User: The target is the transcriptional regulator BolA from Holospora: MNFTTDSSVTNVVWVHQQLIQAFPGALVTVTDTRKDDQHLSVHIITALFKDVSLIQRHRQVYSALQGETGYRVHALSLCTQTPEEAS
The starting nanobody, numbered sequentially, is: QVQLQESGGGLVQAGGSLRLSCAASGNIFSIYAMGWYRQAPGKEREFVAAININGVTQYADSVKGRFTISRDNAKNTVYLQMNSLKPEDTAVYYCASGAAGYWGQGTQVTVSS

In silico complex, binder last:
Amino acid sequence: MNFTTDSSVTNVVWVHQQLIQAFPGALVTVTDTRKDDQHLSVHIITALFKDVSLIQRHRQVYSALQGETGYRVHALSLCTQTPEEAS
Amino acid sequence: QVQLQESGGGLVQAGGSLRLSCAASGNIFSIYAMGWYRQAPGKEREFVAAININGVTQYADSVKGRFTISRDNAKNTVYLQMNSLKPEDTAVYYCASGAAGYWGQGTQVTVSS
Repeated sequence: MNFTTDSSVTNVVWVHQQLIQAFPGALVTVTDTRKDDQHLSVHIITALFKDVSLIQRHRQVYSALQGETGYRVHALSLCTQTPEEAS
Repeated sequence: QVQLQESGGGLVQAGGSLRLSCAASGNIFSIYAMGWYRQAPGKEREFVAAININGVTQYADSVKGRFTISRDNAKNTVYLQMNSLKPEDTAVYYCASGAAGYWGQGTQVTVSS
């Protein structure tokens, strides 16, 4: 998979695209909490998080964003759940 | 240098079976979910199946009941057992760890009618 930085898309769209590619079948919601495209809230629900620790889930999410979070996005908050946890 | 290596592709008649293998480096295999994707000529790459480090699986609707993903932790290998193959399953199949950003080189599967 060829990941490129494309400044023509918002960070909301970019984060969403990276996460749906990295976590197939996941339900991903990205919210721009301050309307500045810099303070994003991510909610990601996937069965692939079952029995994966919270620290490991967050690590996987940051890995999927290729180290761009501190560079591209000022702040990112994560809610990582399985479908069972979300129901 | 090679992080993911697929094998097992080939030519098979419709209704037949194939088993694909993907050998992965241990640091990818033990941390990230592994999956299979496929791409037919002129089409976008699509998700097929995934398995997490604990053995939890997901499948695309088009392959549910026909394909089975599994893992062998001793060999750092993921398998895709493909049964009841159809001509529309013809594609290059890629092993991938999407969260790690690694892709294999692909293996061709061709299903003849």

Expert: All structures and binding outcomes here come from computation, not measurement.

User: What do I31T, N54I and Q58H do together in the nanobody?

Expert: They are predicted to be strongly deleterious. Originally, Ile31's backbone hydrogen-bonds to target Gln56 and Gln60, Asn54 bonds to the backbone of target Lys50 and Asp51, and Gln58 grazes the surface around target Pro24. The variant cannot be placed reliably, and no single change can be blamed. The start remains the baseline.

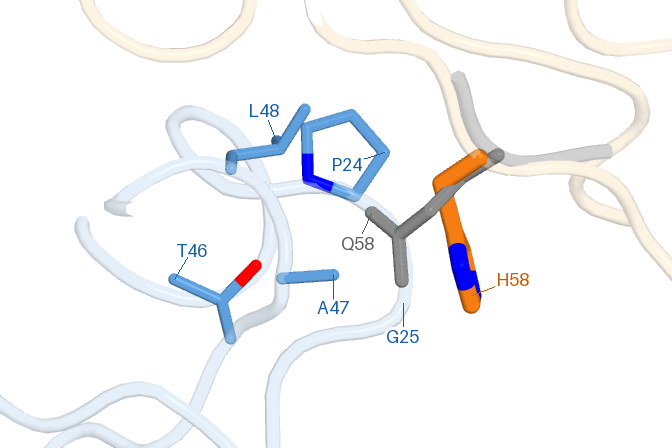
Q58H near target Pro24 and Leu48, with the old side chain gray, the new one orange and target residues blue. Only one of the repeated predictions is pictured each time, with dashes for its possible hydrogen bonds; the description keeps to bonds found in a majority of the models.

User: What about A99G, in CDR3?

Expert: Predicted affinity is much lower. Ala99 rests against target Phe23, and its backbone hydrogen-bonds to target Ser63 and Ala64. Glycine yields no dependable pose, perhaps because it removes the methyl group and loosens the backbone making those bonds.

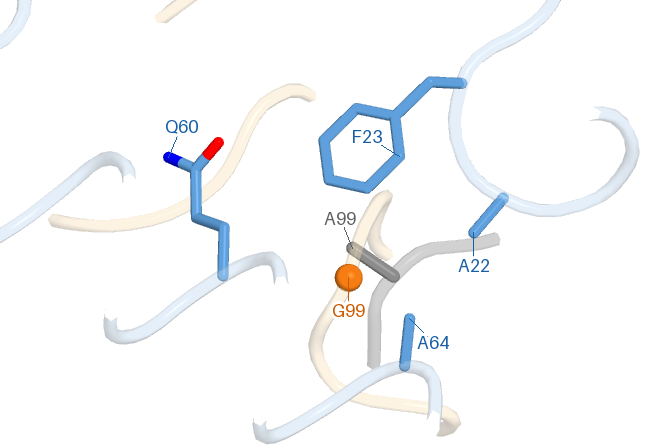
A99G beside target Phe23, Gln60 and Ala64.

User: And A100V, next door?

Expert: It is predicted to be deleterious. Ala100 only brushes target Ser63, whereas Val100 makes a backbone hydrogen bond to target Gln21 in a shifted pose. The binder gains contacts at target Pro24 and Gly25 but loses packing at Phe23, Asp51 and Gln60, apparently a poor exchange.

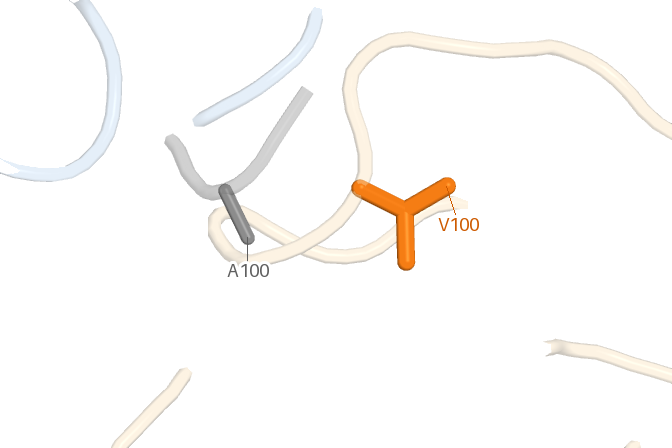
A100V, with the old binder laid onto the new pose and no target residue close enough to draw.

User: How does the trial combining I31K, N52T and A99N fare?

Expert: Predicted affinity falls sharply. In the baseline, CDR2's Asn52 lies against target Leu48 and hydrogen-bonds to the backbone of Leu48 and Lys50. Replacing it along with binder Ile31 and Ala99 alters a contact residue in every CDR. No trustworthy pose emerges, and the effects cannot be separated.

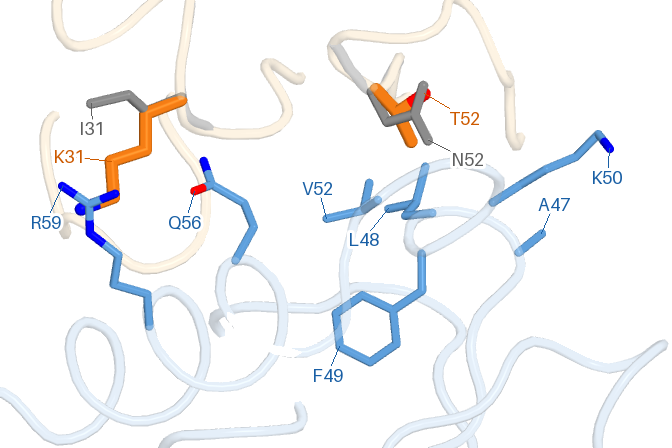
N52T and I31K laid onto the earlier pose, near target Leu48, Lys50 and Gln56.

User: What about I31L, A99G and A100G?

Expert: The combination is predicted to be deleterious. The pose is uncertain, and consecutive glycines may make CDR3 too flexible to hold target Ser63 and Ala64. The contacts don't explain why the loss is smaller than with A99G alone.

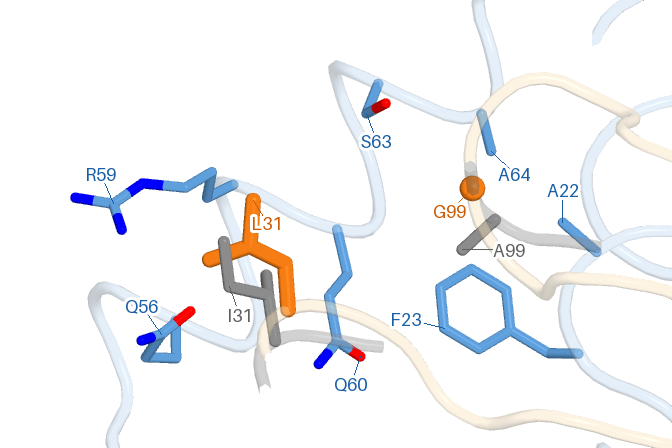
A99G and I31L near target Phe23, Gln60 and Ser63.

User: What does N52D do alone?

Expert: It is predicted to be highly deleterious, with no credible pose. Aspartate matches asparagine's shape but is charged and cannot donate a side-chain hydrogen bond. That probably suits the backbone of target Leu48 and Lys50 poorly.

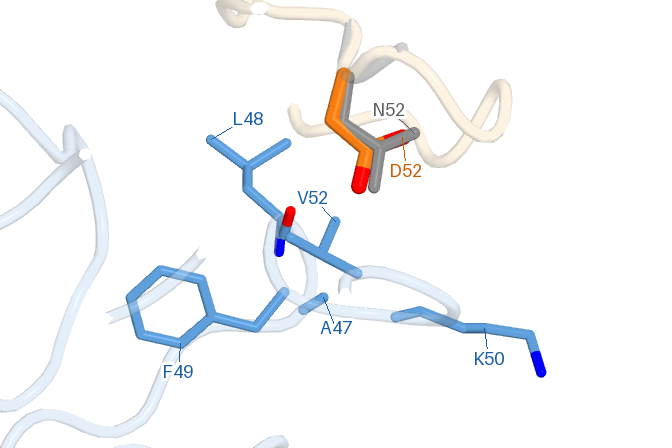
N52D laid onto the earlier pose, beside target Leu48 and Lys50.

User: And N54G, in the same loop?

Expert: This change is predicted to be neutral. Gly54 loses asparagine's hydrogen bonds to target Lys50 and Asp51 and makes no lasting contact. Those bonds seem dispensable, perhaps because water replaces them easily. The baseline keeps Asn54.

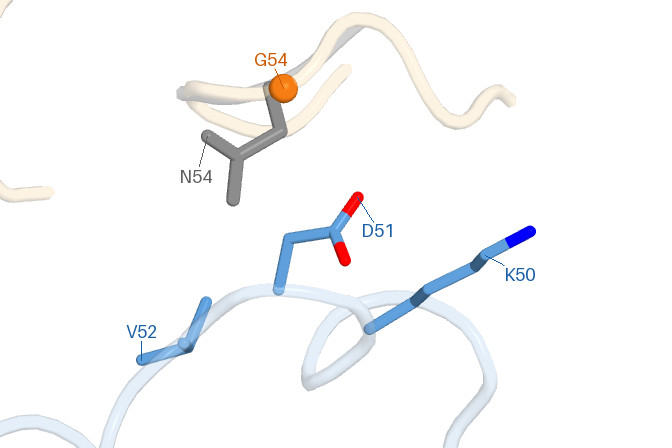
N54G near target Lys50, Asp51 and Val52.

User: What happens with G98L, in CDR3?

Expert: Predicted affinity is higher, making this the new baseline. Gly98 hardly reaches target Ala22, while leucine settles against target Pro24, plausibly burying more nonpolar surface. Binder Gln58 gains a hydrogen bond to that proline's backbone, and binder Ala99 trades its bond to target Ser63 for packing against Gln60.

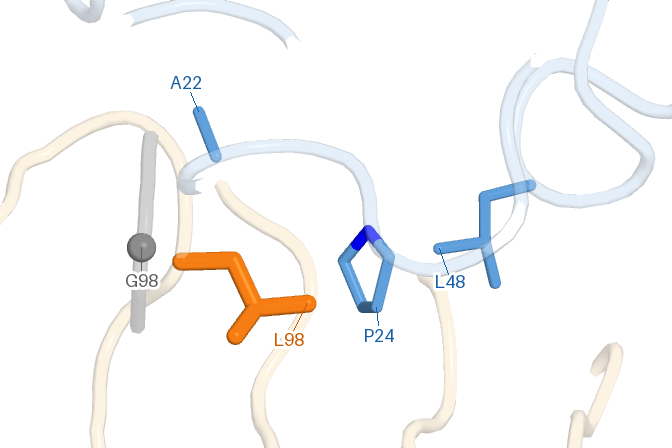
G98L among target Ala22, Pro24 and Leu48.

User: What about Y32S, N52M and A99F on that baseline?

Expert: Together they are predicted to be very deleterious, leaving no reliable pose. Serine lacks the ring that Tyr32 lays against target Gln60 and Ser63, methionine lacks Asn52's hydrogen-bonding amide, and phenylalanine may crowd Ala99's place by target Phe23. Any of these could contribute.

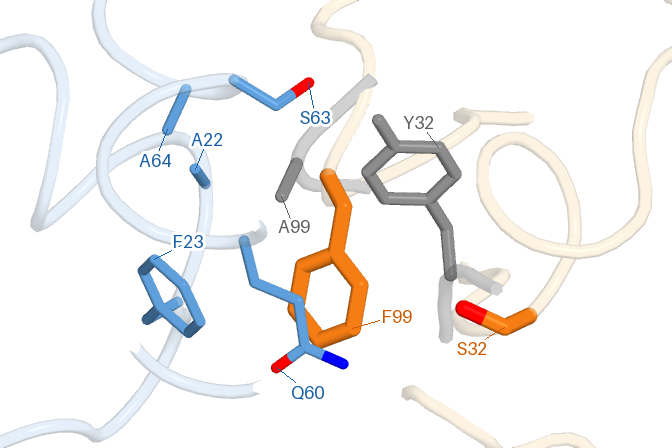
A99F and Y32S near target Phe23, Gln60 and Ser63.

User: How does Q58L, in CDR2, fare?

Expert: It is predicted to be beneficial and joins the baseline. Leu58 gives up glutamine's hydrogen bond to target Pro24 and nestles against target Leu48, while binder Ile53 gains contact with target Val52. Nonpolar packing seems worth more here than the polar bond.

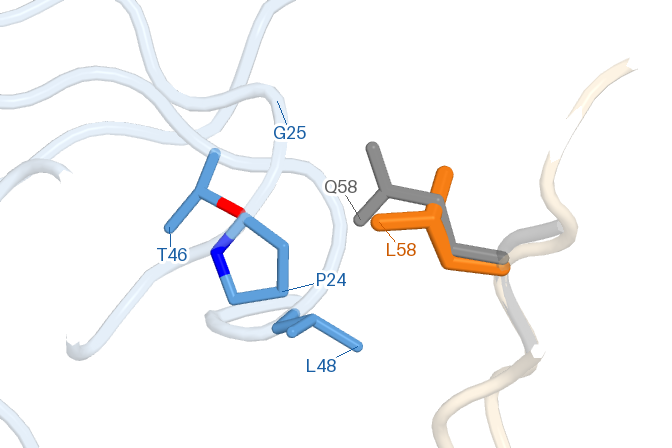
Q58L beside target Pro24, Thr46 and Leu48.

User: And its neighbor, T57A?

Expert: Predicted affinity is essentially unchanged, consistent with neither threonine nor alanine holding a contact with the target. The baseline keeps Thr57.

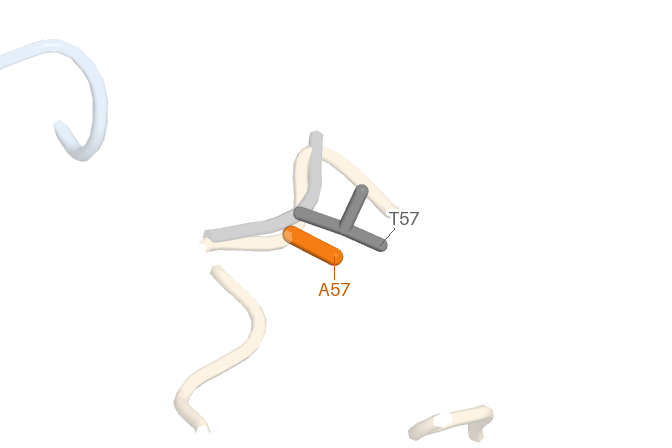
T57A, with no target residue close enough to draw.

User: What does I53T do?

Expert: It is predicted to be neutral and is not carried forward. The smaller threonine only skims target Val52, where isoleucine packed, and framework Tyr37 gains a hydrogen bond to the backbone of target Gln21. Either the lost packing matters little or the new bond offsets it.

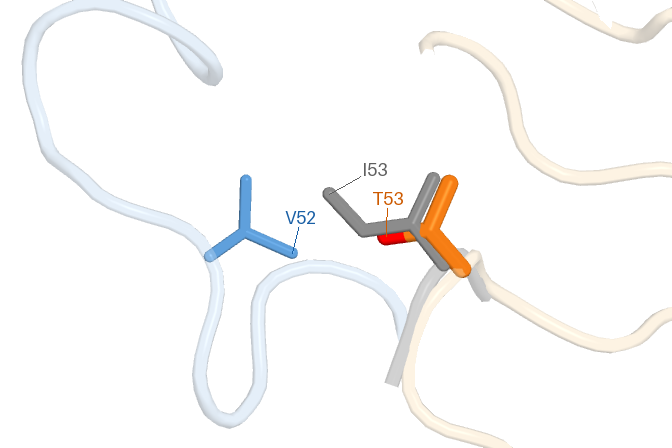
I53T beside target Val52.

User: What about N52I?

Expert: Predicted affinity drops steeply, and no convincing pose is found. Isoleucine might suit target Leu48's side chain, but it cannot reproduce asparagine's bonds to the target backbone. As with aspartate, the missing amide is a likely cause.

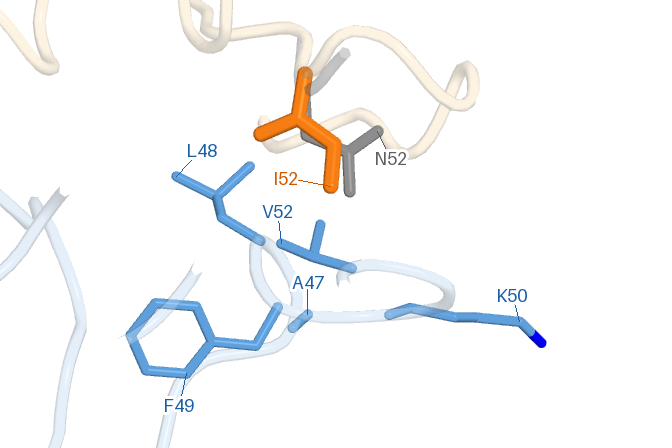
N52I laid onto the earlier pose, near target Leu48 and Lys50.

User: How do I31L, Y32F and I53T fare together?

Expert: The trio is predicted to be neutral, so the baseline stays. Leu31 keeps the backbone bond to target Gln60 but loses isoleucine's contact with target Arg59, and Thr53 again only skims target Val52. Phe32 still lies against target Gln60 and Ser63 without tyrosine's hydrogen bond to the serine, suggesting the hydroxyl is expendable.

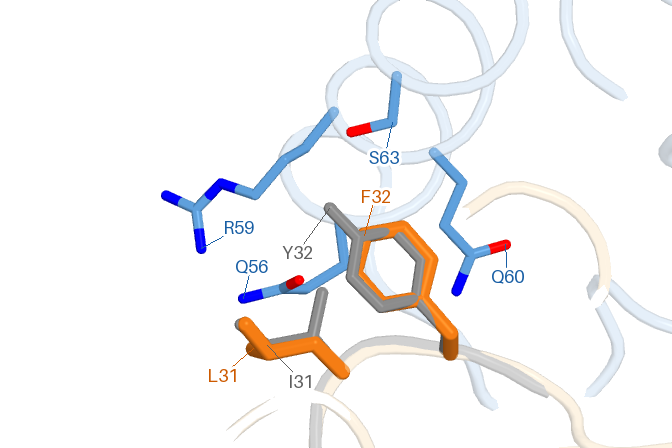
Y32F and I31L near target Arg59, Gln60 and Ser63.

User: And Y32N?

Expert: Predicted affinity is far lower. Asn32 scarcely reaches target Gln60 and Ser63, and binder Ala99 loses its contact with target Phe23. Taken with the phenylalanine variant, this suggests that this stretch of target helix needs a broad ring against it.

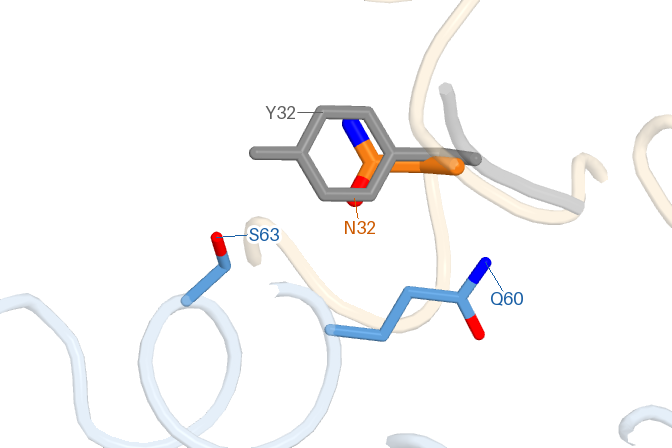
Y32N beside target Gln60 and Ser63.

User: What does L58G do?

Expert: The change is predicted to be strongly deleterious, and the pose becomes unreliable. Glycine removes the side chain covering target Leu48 and may also loosen the binder's strand. Even the original glutamine supported a defined pose, so some bulk seems necessary.

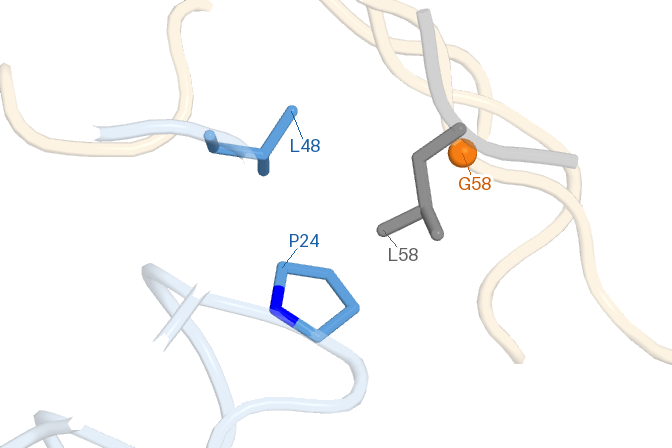
L58G near target Pro24 and Leu48.

User: What about Y32F, A50Y and T57A together?

Expert: Predicted affinity rises, and all three enter the baseline. Binder Ala50 touched only target Leu48, whereas Tyr50 spans Leu48 and Pro24. Phe32 keeps the ring contacts but not the hydroxyl bond, and Ala57 makes no steady contact.

In CDR3, Leu98 moves from target Pro24 to Ala22, and Ala99 regains its bond to target Ser63 while losing packing against Phe23 and Gln60. Tyr50's wider coverage is a plausible contributor, but no trial isolates it.

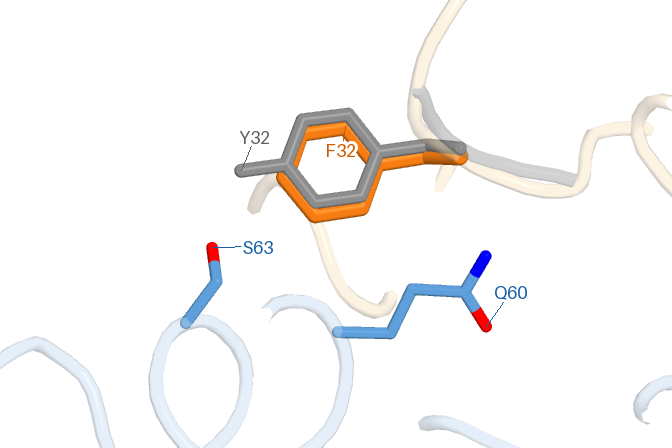
Y32F beside target Gln60 and Ser63.

User: And Y50P?

Expert: It is predicted to be severely deleterious, so Tyr50 stays. Proline still touches target Pro24 and Leu48, so the contacts alone don't explain the loss. It may cover them less fully or distort the binder's strand.

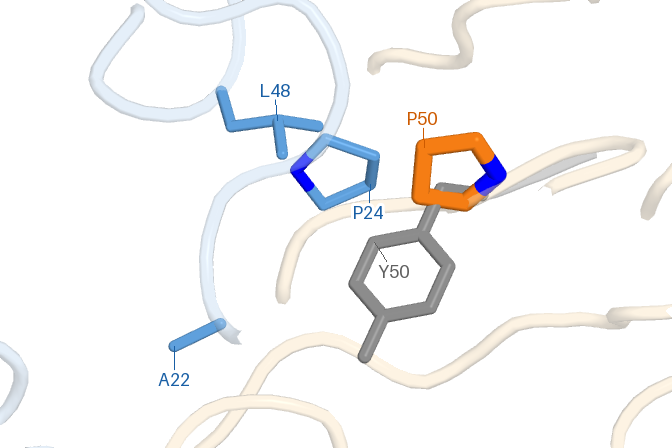
Y50P near target Ala22, Pro24 and Leu48.

User: Which design is best overall?

Expert: The one carrying Y32F, A50Y, T57A, Q58L and G98L. Its modelled interface is confident, and its predicted affinity is far higher than the start's.

Its sequence is: QVQLQESGGGLVQAGGSLRLSCAASGNIFSIFAMGWYRQAPGKEREFVAYININGVALYADSVKGRFTISRDNAKNTVYLQMNSLKPEDTAVYYCASLAAGYWGQGTQVTVSS

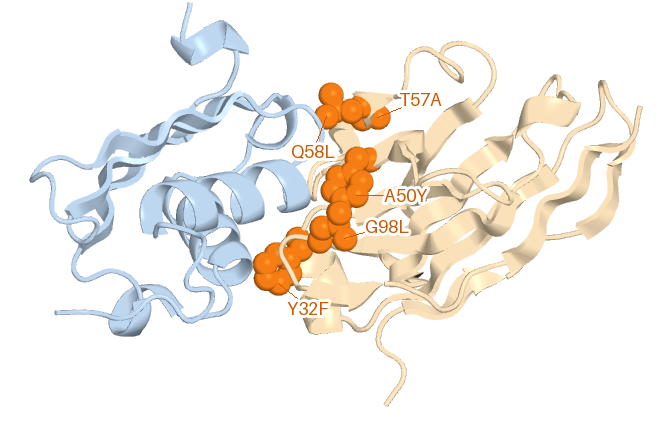
The final complex, with the target pale blue, the binder pale orange and side chains that differ from the start as orange spheres.

User: What does this target want from a binder?

Expert: The predictions favor nonpolar coverage of target Ala22, Pro24 and Leu48, supplied by binder Leu98, Tyr50, Leu58 and framework Phe47. They also favor an aromatic ring at binder position 32 against target Gln60 and Ser63, asparagine at 52 to bond with the backbone of target Leu48 and Lys50, and alanine at 99, whose backbone meets target Ser63 and Ala64.

Binder positions 53, 54 and 57 tolerate the smaller residues tried. The predictions argue against replacing binder Asn52, and against a small polar residue at 32, proline at 50, glycine at 58 or 99, and valine at 100.